The binder covers a largely helical surface of the regulatory protein RecX from Marinagarivorans algicola, where tyrosines and aliphatic side chains lie beside a short, charged loop. It is a nanobody (VHH) of 116 residues. Nothing here has been measured: every structure and every effect on binding is predicted.

Target sequence: MNDELTEPSELYRWLYHKGIELLARREHGRSELQTKLQQKLTAHKRLKGEMAGPVNVAMTQALDKLEYYDYLNDERFVQAYVNSRINKGYGINRIQQELKQKGLADQLIDRHLSARDDGPLEDSMIYRTWYKKFRILAQEPKDRAKQQRFLLYRGFSHHEVSRLFDYLKSV

Starting nanobody: QVQLVESGGGLVQPGGRLRLSCAASGFTSRRLAVQWYRQSPGTERELVAAIPGKGDPTDYGDSVKGRFTISRDNAKTTVYLEMNSLKPEDTATYYCSARAQSEGYWGRGTQVTVSS

The predicted pose of the binder on its target:
């Protein structure tokens, strides 16, 4: 049932404009933006009363349009998010988990994370993160376990930590 | 270096017209999504108009729809806001905004005053 002369609903236009406002501040993934728009709609209903129209349809239409005009782009968000978290010293496991919780597709996440395992260990994210925090590989078992727990908490794998510590013992 | 520079503001009588310009430099794309906002003292910024990177559709705040027109000149990397039938309620500082990948950037703003 399509009427080519039908104007877009008030609810759709409101959601679309709010989406533009949120995306002007920073990148968002589609799922995150949907959640924020729902929160804003709920607050708006409390203050101004309910707008007419089916929310799910209007929300989908607004988000699809934001994607079509490239205001919203999950791949662009993932790239920006990964770069930011790497610069803050987080490992791939944590970044992947955070992006999954934000509702990004597994294939998209994996594509942007897998290419980051290449290169010499001394140039790696785990080395830089370890060096910034500790500088010297701990000799005592208790203190080395503390270094390992920190790196695991940051999202580096057991394999990555083992490789790092083996490297550090050899230099 | 990313920069947005607004110009074209000023004092105008009710019913008058103005044309604001937003010149963009330092962006890697000439097809930027650009928004105009306005803000009066003590209020939150209000979306006035938006143009996506693809050029359409343009979108407007309810209070200016039918009176304001946003357009772009990609050769000059400039976006315009044509303001007609100006009212005292349109008095505000007008800002343009664009995103360079992950971060939003704002100009310093240009003052529009509609007064007799």
């Amino acid at each position: 049932m399509n009427d080519e002369l039908t104007e877009p609903s008030e609810l759709y236009r409101w959601l679309y404009h709010k989406g533009i406002e949120l995306l002007a501040r920073r990148e968002h993934g589609r799922s995150e933006l949907q959640t924020k728009l729902q929160q804003k709609l709920t607050a708006h209903k409390r203050l101004k009363g309910e707008m007419a129209g089916p929310v799910n349809v209007a929300m989908t239409q607004a988000l699809d349009k934001l994607e079509y005009y490239d205001y919203l782009n999950d791949e662009r968000f993932v790239q920006a998010y990964v770069n930011s978290r790497i610069n803050k010293g987080y490992g791939i496991n944590r970044i992947q988990q955070e992006l999954k919780q934000k509702g990004l597709a597994d294939q998209l996440i994996d594509r942007h994370l897998s290419a980051r395992d290449d290169g010499p260990l001394e140039d790696s994210m785990i080395y830089r993160t370890w060096y910034k925090k500790f500088r010297i590989l701990a000799q005592e078992p208790k203190d080395r376990a503390k270094q390992q727990r920190f790196l695991l908490y940051r999202g580096f794998s057991h394999h990555e930590v083992s490789r790092l510590f083996d490297y550090l013992k050899s230099v | 270096q990313v920069q947005l520079v607004e110009s074209g503001g000023g004092l105008v009588q009710p019913g008058g017209r103005l044309r604001l310009s937003c010149a963009a430099s330092g962006f890697t794309s000439r097809r930027l999504a650009v928004q105009w906002y306005r803000q009066s003292p003590g209020t939150e910024r209000e979306l006035v108009a938006a143009i996506p990177g693809k050029g359409d559709p343009t979108d407007y705040g309810d209070s200016v729809k039918g009176r304001f027109t946003i357009s772009r000149d990609n050769a000059k990397t400039t976006v315009y806001l044509e303001m007609n039938s100006l009212k005292p309620e349109d008095t505000a500082t007008y800002y343009c905004s664009a995103r360079a990948q992950s971060e939003g950037y704002w100009g310093r703003g240009t003052q529009v005053t509609v007064s007799s």

Numbering runs sequentially along each chain and follows no antibody scheme. At the outset, binder A33 in CDR1 rests against target Y71, while P52, K54 and P57 in CDR2 gather around target Y69. Binder Q35 and A50 cover target I20, and framework L47 meets target H17. From CDR3, R99 forms a salt bridge with target E27 and hydrogen bonds to the target backbone at L23 and Y71. Each step makes substitutions in the parent, meaning the best nanobody so far.

## Step 1: D59->L

Of the two, the parent and the D59->L variant, the parent is predicted to bind better. D59 in CDR2 only grazes target Y16, H17 and I20. Leucine might seem to suit these neighbours, but the variant cannot be placed reliably on the target, so the cause of the loss is unclear.

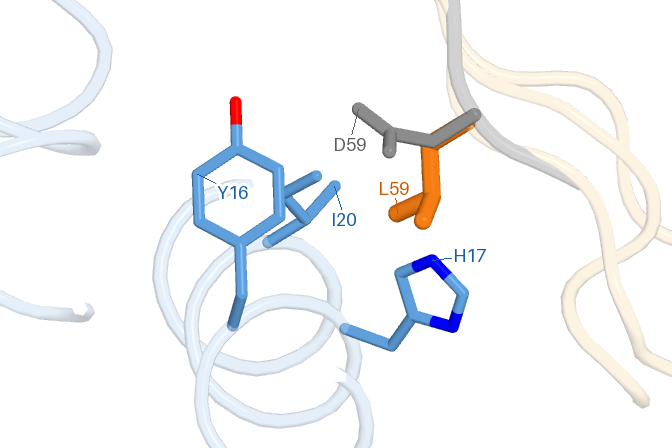
D59->L near target Y16, H17 and I20, with the variant laid onto the parent's pose, the old side chain gray, the new one orange and target residues blue. Only one of the repeated predictions is pictured each time, with dashes for its possible hydrogen bonds; the discussion ignores those that don't recur across predictions.

## Step 2: D59->Q

The D59->Q variant is modelled as a worse binder than the parent. Its position on the target is again uncertain. Since neither a hydrophobic nor a neutral polar replacement serves, aspartate's charge or short reach may be what matters, and D59 stays.

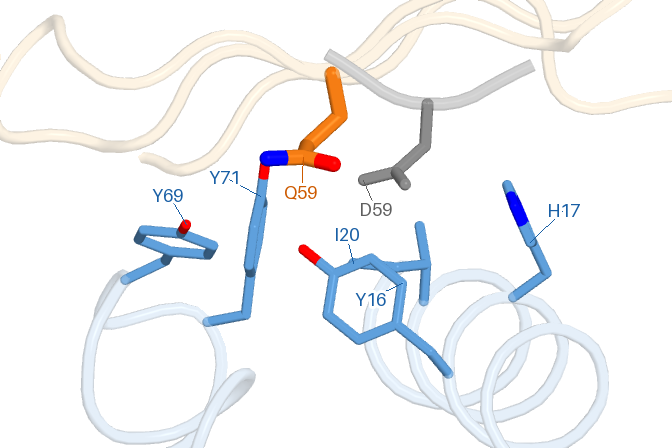
D59->Q with target Y16, H17, I20, Y69 and Y71.

## Step 3: S102->T

It would seem that S102->T leaves predicted affinity about where it was. S102 in CDR3 brushes target R26, E27 and A80. Threonine keeps the hydroxyl and adds a methyl group, but the model is too uncertain to show where either goes. The substitution is not kept.

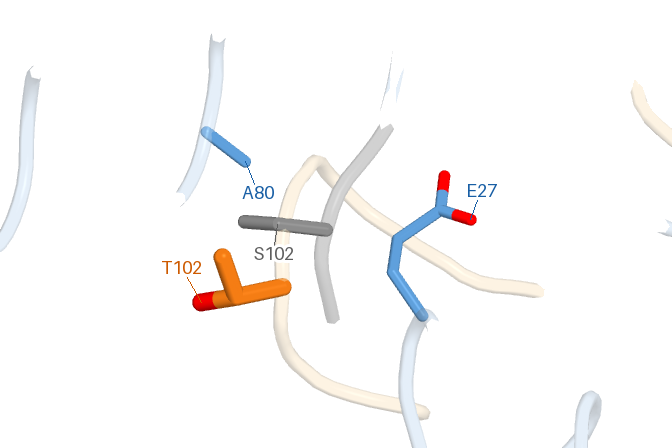
S102->T with target E27 and A80.

## Step 4: G53->S

G53->S is worth a look, because it greatly improves predicted binding. In CDR2, the glycine lightly touches target Y69, and serine adds only a faint contact with target D70. The clearer gains lie elsewhere: binder D59 now hydrogen bonds to target H17, and binder S102 settles against target E27 with a bond between their backbones. Serine is less flexible than glycine and may steady the loop, seating the whole nanobody better. This variant becomes the parent.

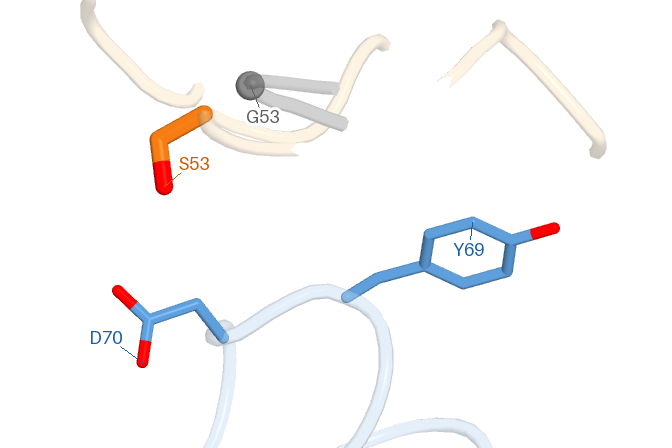
G53->S with target Y69 and D70.

## Step 5: Q101->G

After Q101->G, computed affinity is about the same. Q101 in CDR3 has no lasting contact with the target, so its side chain probably contributes little. Glycine just reaches target E27, while binder D59 loses its packing against target H17. The parent is retained.

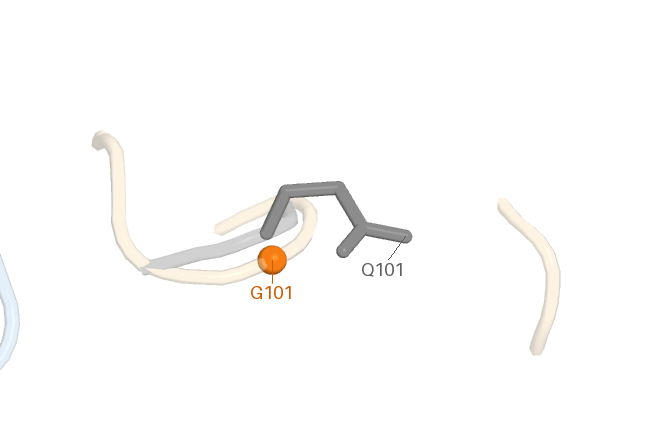
Q101->G, with no target residue near enough to draw.

## Step 6: D56->L

Between the parent and the D56->L variant, the better predicted binder is the parent, which stays. Both side chains merely skim target Y69, so the contacts do not explain the drop. Leucine may be poorly suited to a CDR2 position that offers it so little burial.

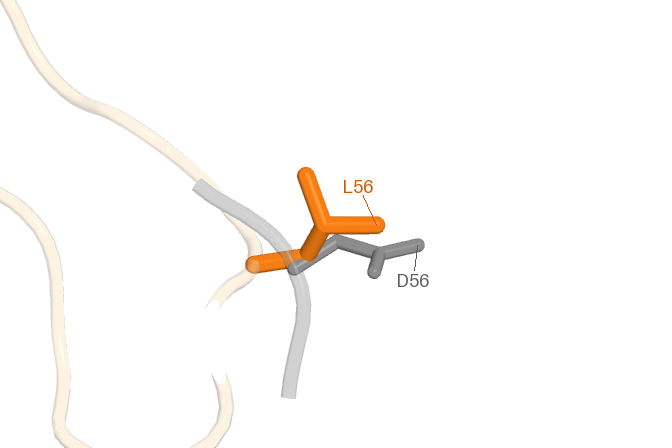
D56->L, with no target residue within drawing range.

## Step 7: P52->A and S102->N

The variant carrying P52->A and S102->N is predicted to bind better than the parent, and replaces it. P52 lies against target Y69 and Y71. Alanine keeps the Y71 packing and adds a hydrogen bond to it from the binder backbone, plausibly because removing proline frees an amide NH. In CDR3, N102 bonds to the backbone of target E27, as serine did, and extends its packing to target A80.

Binder K54 also gains contact with target D70, although binder D59 lets go of target H17 and R99 loses its bond to target Y71. Neither substitution is tested alone, so the credit cannot be divided.

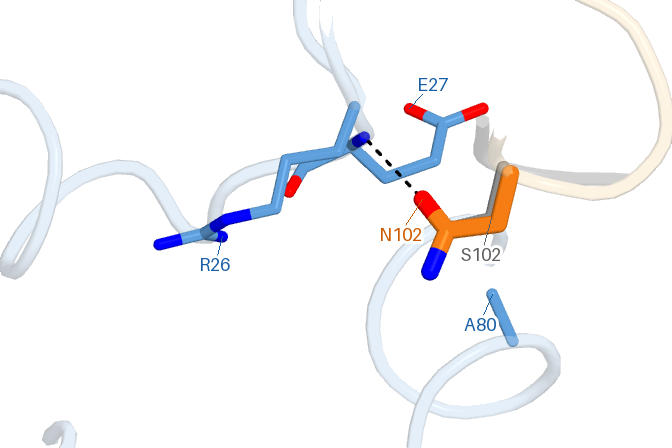
S102->N with target R26, E27 and A80.

## Step 8: A50->L

It would seem that A50->L leaves predicted affinity far lower. A50 in CDR2 sits against target I20, and leucine reaches target Y71 as well. However, binder A52 loses its backbone bond to that tyrosine, and binder Y37 and D59 come away from target E21 and Y16, respectively. The larger side chain probably props apart surfaces that fit closely over alanine. A50 stays.

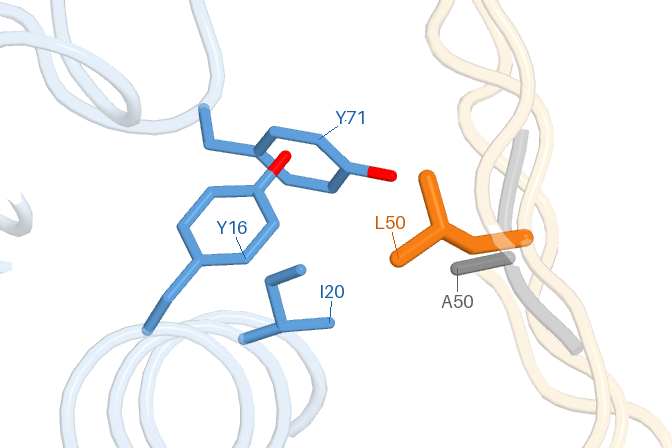
A50->L with target Y16, I20 and Y71.

## Step 9: I51->K and A52->M

The pair I51->K and A52->M deserves a look, because it severely impairs modelled binding. Binder I51 grazes target Y71, whereas lysine makes no stable contact. M52 still leans on that tyrosine but lacks alanine's backbone bond. Methionine's bulk may displace CDR2, or lysine may disturb a position that usually faces the nanobody's core. The two effects cannot be separated, and both substitutions are dropped.

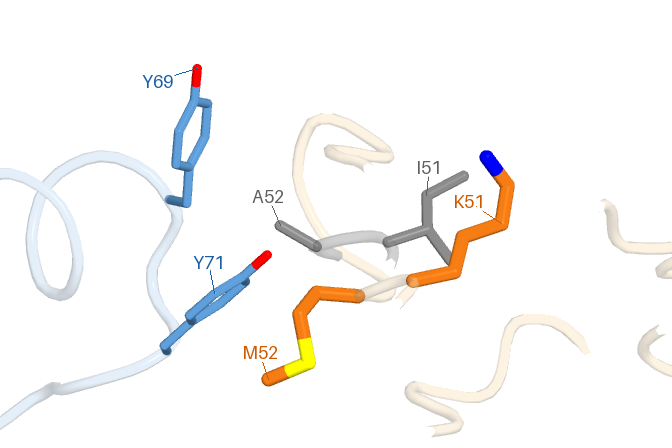
I51->K and A52->M with target Y69 and Y71.

## Step 10: P57->G

After P57->G, predicted affinity is higher. Proline presses against target Y69 and glycine hardly reaches it, but binder D59 regains its hydrogen bond to target H17. Releasing proline's constraint may let this end of CDR2 position D59 better, outweighing the lost packing. The variant becomes the parent.

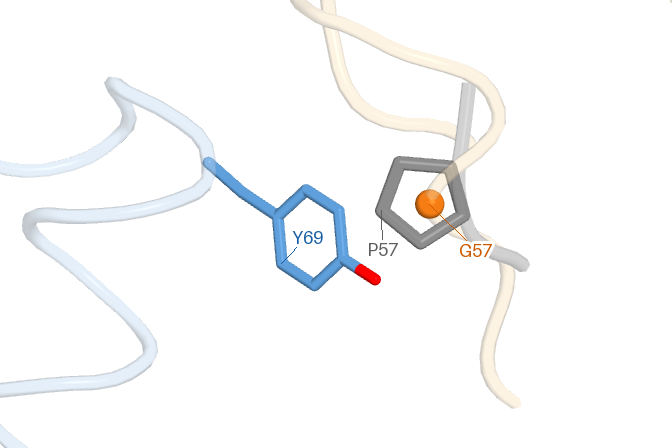
P57->G with target Y69.

## Step 11: G104->H

Of the parent and the G104->H variant, the parent is by far the better predicted binder. G104 in CDR3 shares a backbone-to-backbone hydrogen bond with target R25. Histidine loses it and only brushes target L23 and A24.

The nanobody also shifts: its Q35 and A50 gain contacts among target Y69 and Y71, while its A33, Q35 and Y37 leave target Y71, I20 and E21, respectively. The close backbone approach seems to leave no room for histidine, and G104 stays.

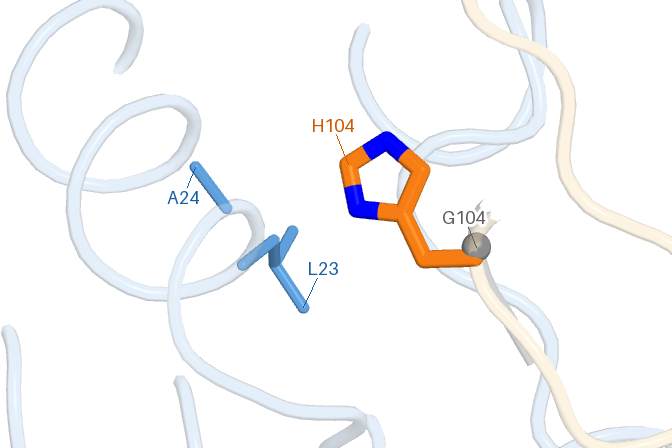
G104->H with target L23 and A24, the parent laid onto the variant's pose.

## Step 12: Q101->G

Made in the current parent, Q101->G gives about as good a predicted binder. As before, a glutamine with no settled contact gives way to a glycine that grazes target E27. The same result in two backgrounds suggests that this side chain is dispensable. The parent is unchanged.

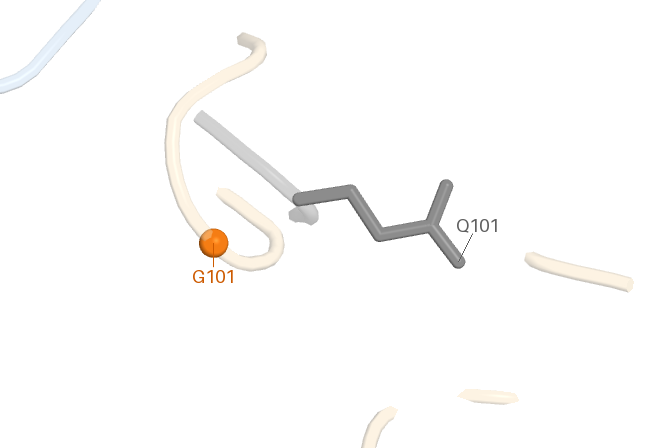
Q101->G, with no target residue close enough to show.

## Step 13: E103->T

E103->T appears to leave computed affinity about where it was. Either residue at this CDR3 position makes only glancing contact with target R25. Glutamate could in principle pair with that arginine, but no salt bridge is modelled, which may be why its charge matters so little. E103 is retained.

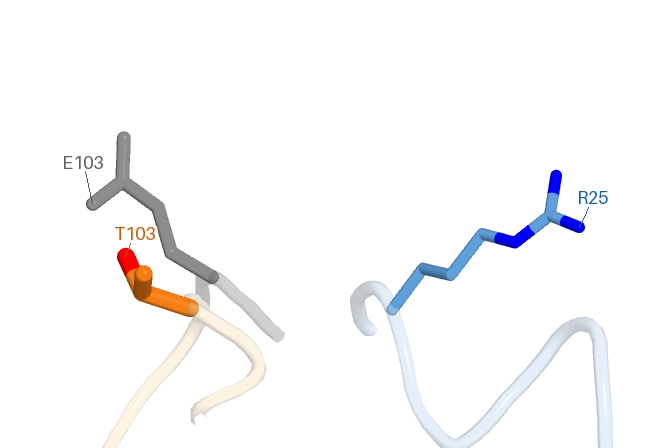
E103->T with target R25.

## Step 14: G55->D

G55->D is worth noting, because it hardly moves predicted binding. G55 in CDR2 has no persistent target contact, while aspartate forms a hydrogen bond with target Y68. Such a bond at the rim may do little more than replace one to water. The substitution is not carried forward.

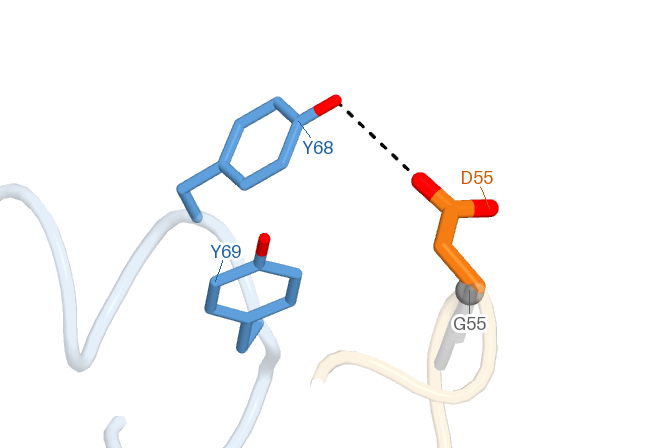
G55->D with target Y68 and Y69.

## Step 15: S53->N

After S53->N, expected affinity is about the same. Asparagine touches target Y69 and D70 as lightly as serine does, though binder A33 loses its packing on target Y71. This fits the idea that replacing glycine at position 53 matters more than the serine hydroxyl itself. S53 stays.

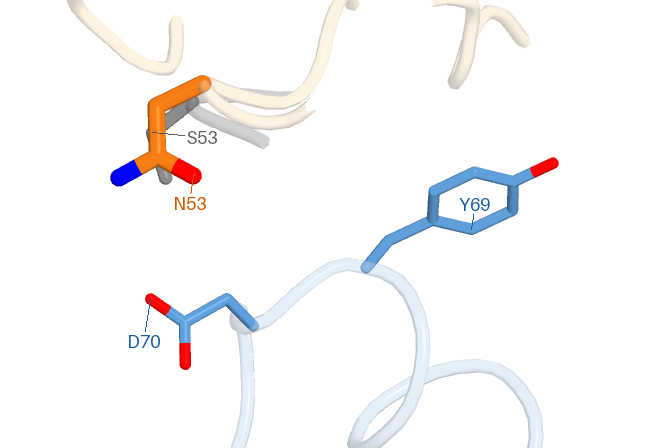
S53->N with target Y69 and D70.

## Step 16: G104->F

Comparing the parent with the G104->F variant, the predictions favor the parent by a wide margin. No dependable placement emerges for the variant, so its contacts are unknown. By analogy with histidine, the ring probably obstructs the approach that lets binder G104 bond to the backbone of target R25. The substitution is dropped.

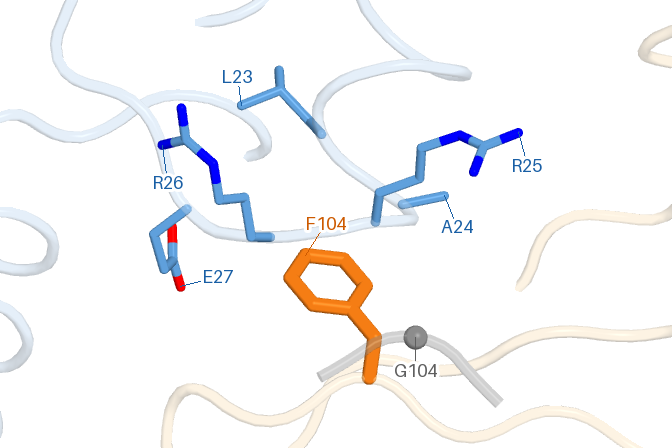
G104->F with the target stretch from L23 to E27.

## Step 17: R99->K and G104->V

The variant with R99->K and G104->V is modelled as a far worse binder than the parent. Lysine keeps arginine's salt bridge to target E27 and its bond to the L23 backbone, but loses the packing along target A24, R26 and E27. Valine rests on target A24 and gives up glycine's bond to target R25. Binder A33, Y37 and D59 lose contacts too.

The other substitutions of G104 make valine a likely cause, but lysine's share is unknown. Neither is kept.

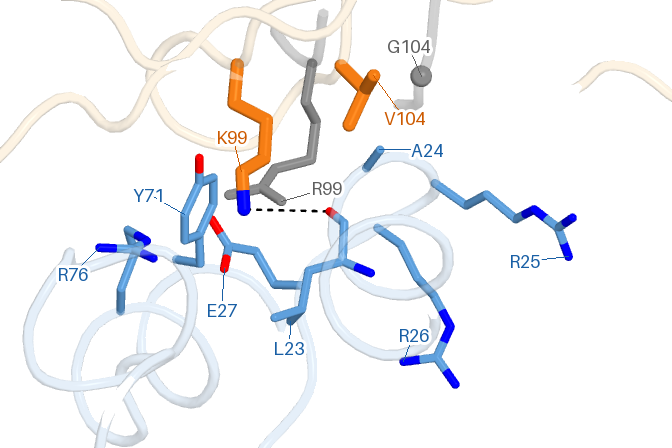
R99->K and G104->V with target L23 to E27, Y71 and R76.

## The resulting design and its interface

The best design overall: QVQLVESGGGLVQPGGRLRLSCAASGFTSRRLAVQWYRQSPGTERELVAAIASKGDGTDYGDSVKGRFTISRDNAKTTVYLEMNSLKPEDTATYYCSARAQNEGYWGRGTQVTVSS

It carries P52->A, G53->S, P57->G and S102->N, and is predicted to bind far better than the starting nanobody. Confidence in its modelled interface is moderate.

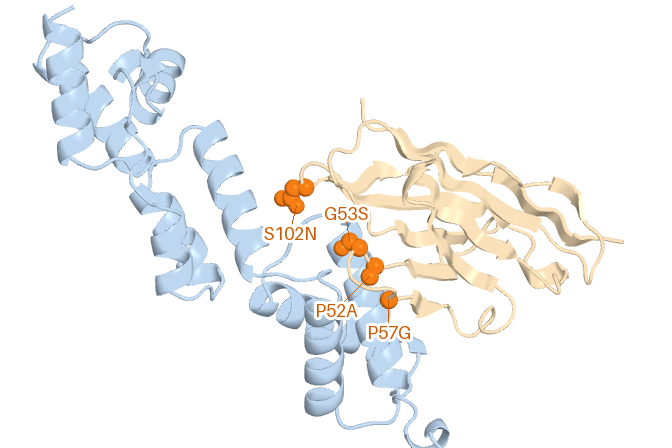
The whole final complex, with the target pale blue, the binder pale orange and the side chains that differ from the start as orange spheres.

Over target I20, Y69 and Y71, the predictions favor small side chains that allow a close fit. Binder A33, A50 and A52 provide this alongside Q35, with the A52 backbone bonding to target Y71. Binder K54 lies along target Y68 to D70. The shape of CDR2 seems to count as well: serine or asparagine suits position 53, and glycine is preferred to proline at 57, though these hardly touch the target.

Along the target's R13 to E21 stretch, the predictions favor aspartate at binder position 59. In the final model it packs against target Y16, bonds to H17 and forms salt bridges with target R13 and K65. Framework Y60 and D62 also engage target R13, and framework Y37 and L47 cover target E21 and H17, although these framework positions are untested.

At the target's R25 to E27 stretch, the favored CDR3 has arginine at 99 for its salt bridge and packing, asparagine at 102, and above all glycine at 104 for its backbone bond. The evidence for R99 and N102 comes only from paired substitutions. Binder positions 55, 101 and 103 tolerate the changes tried without benefit. The predictions argue against bulk at 50 or 104, leucine at 56, leucine or glutamine at 59, and lysine at 51 combined with methionine at 52.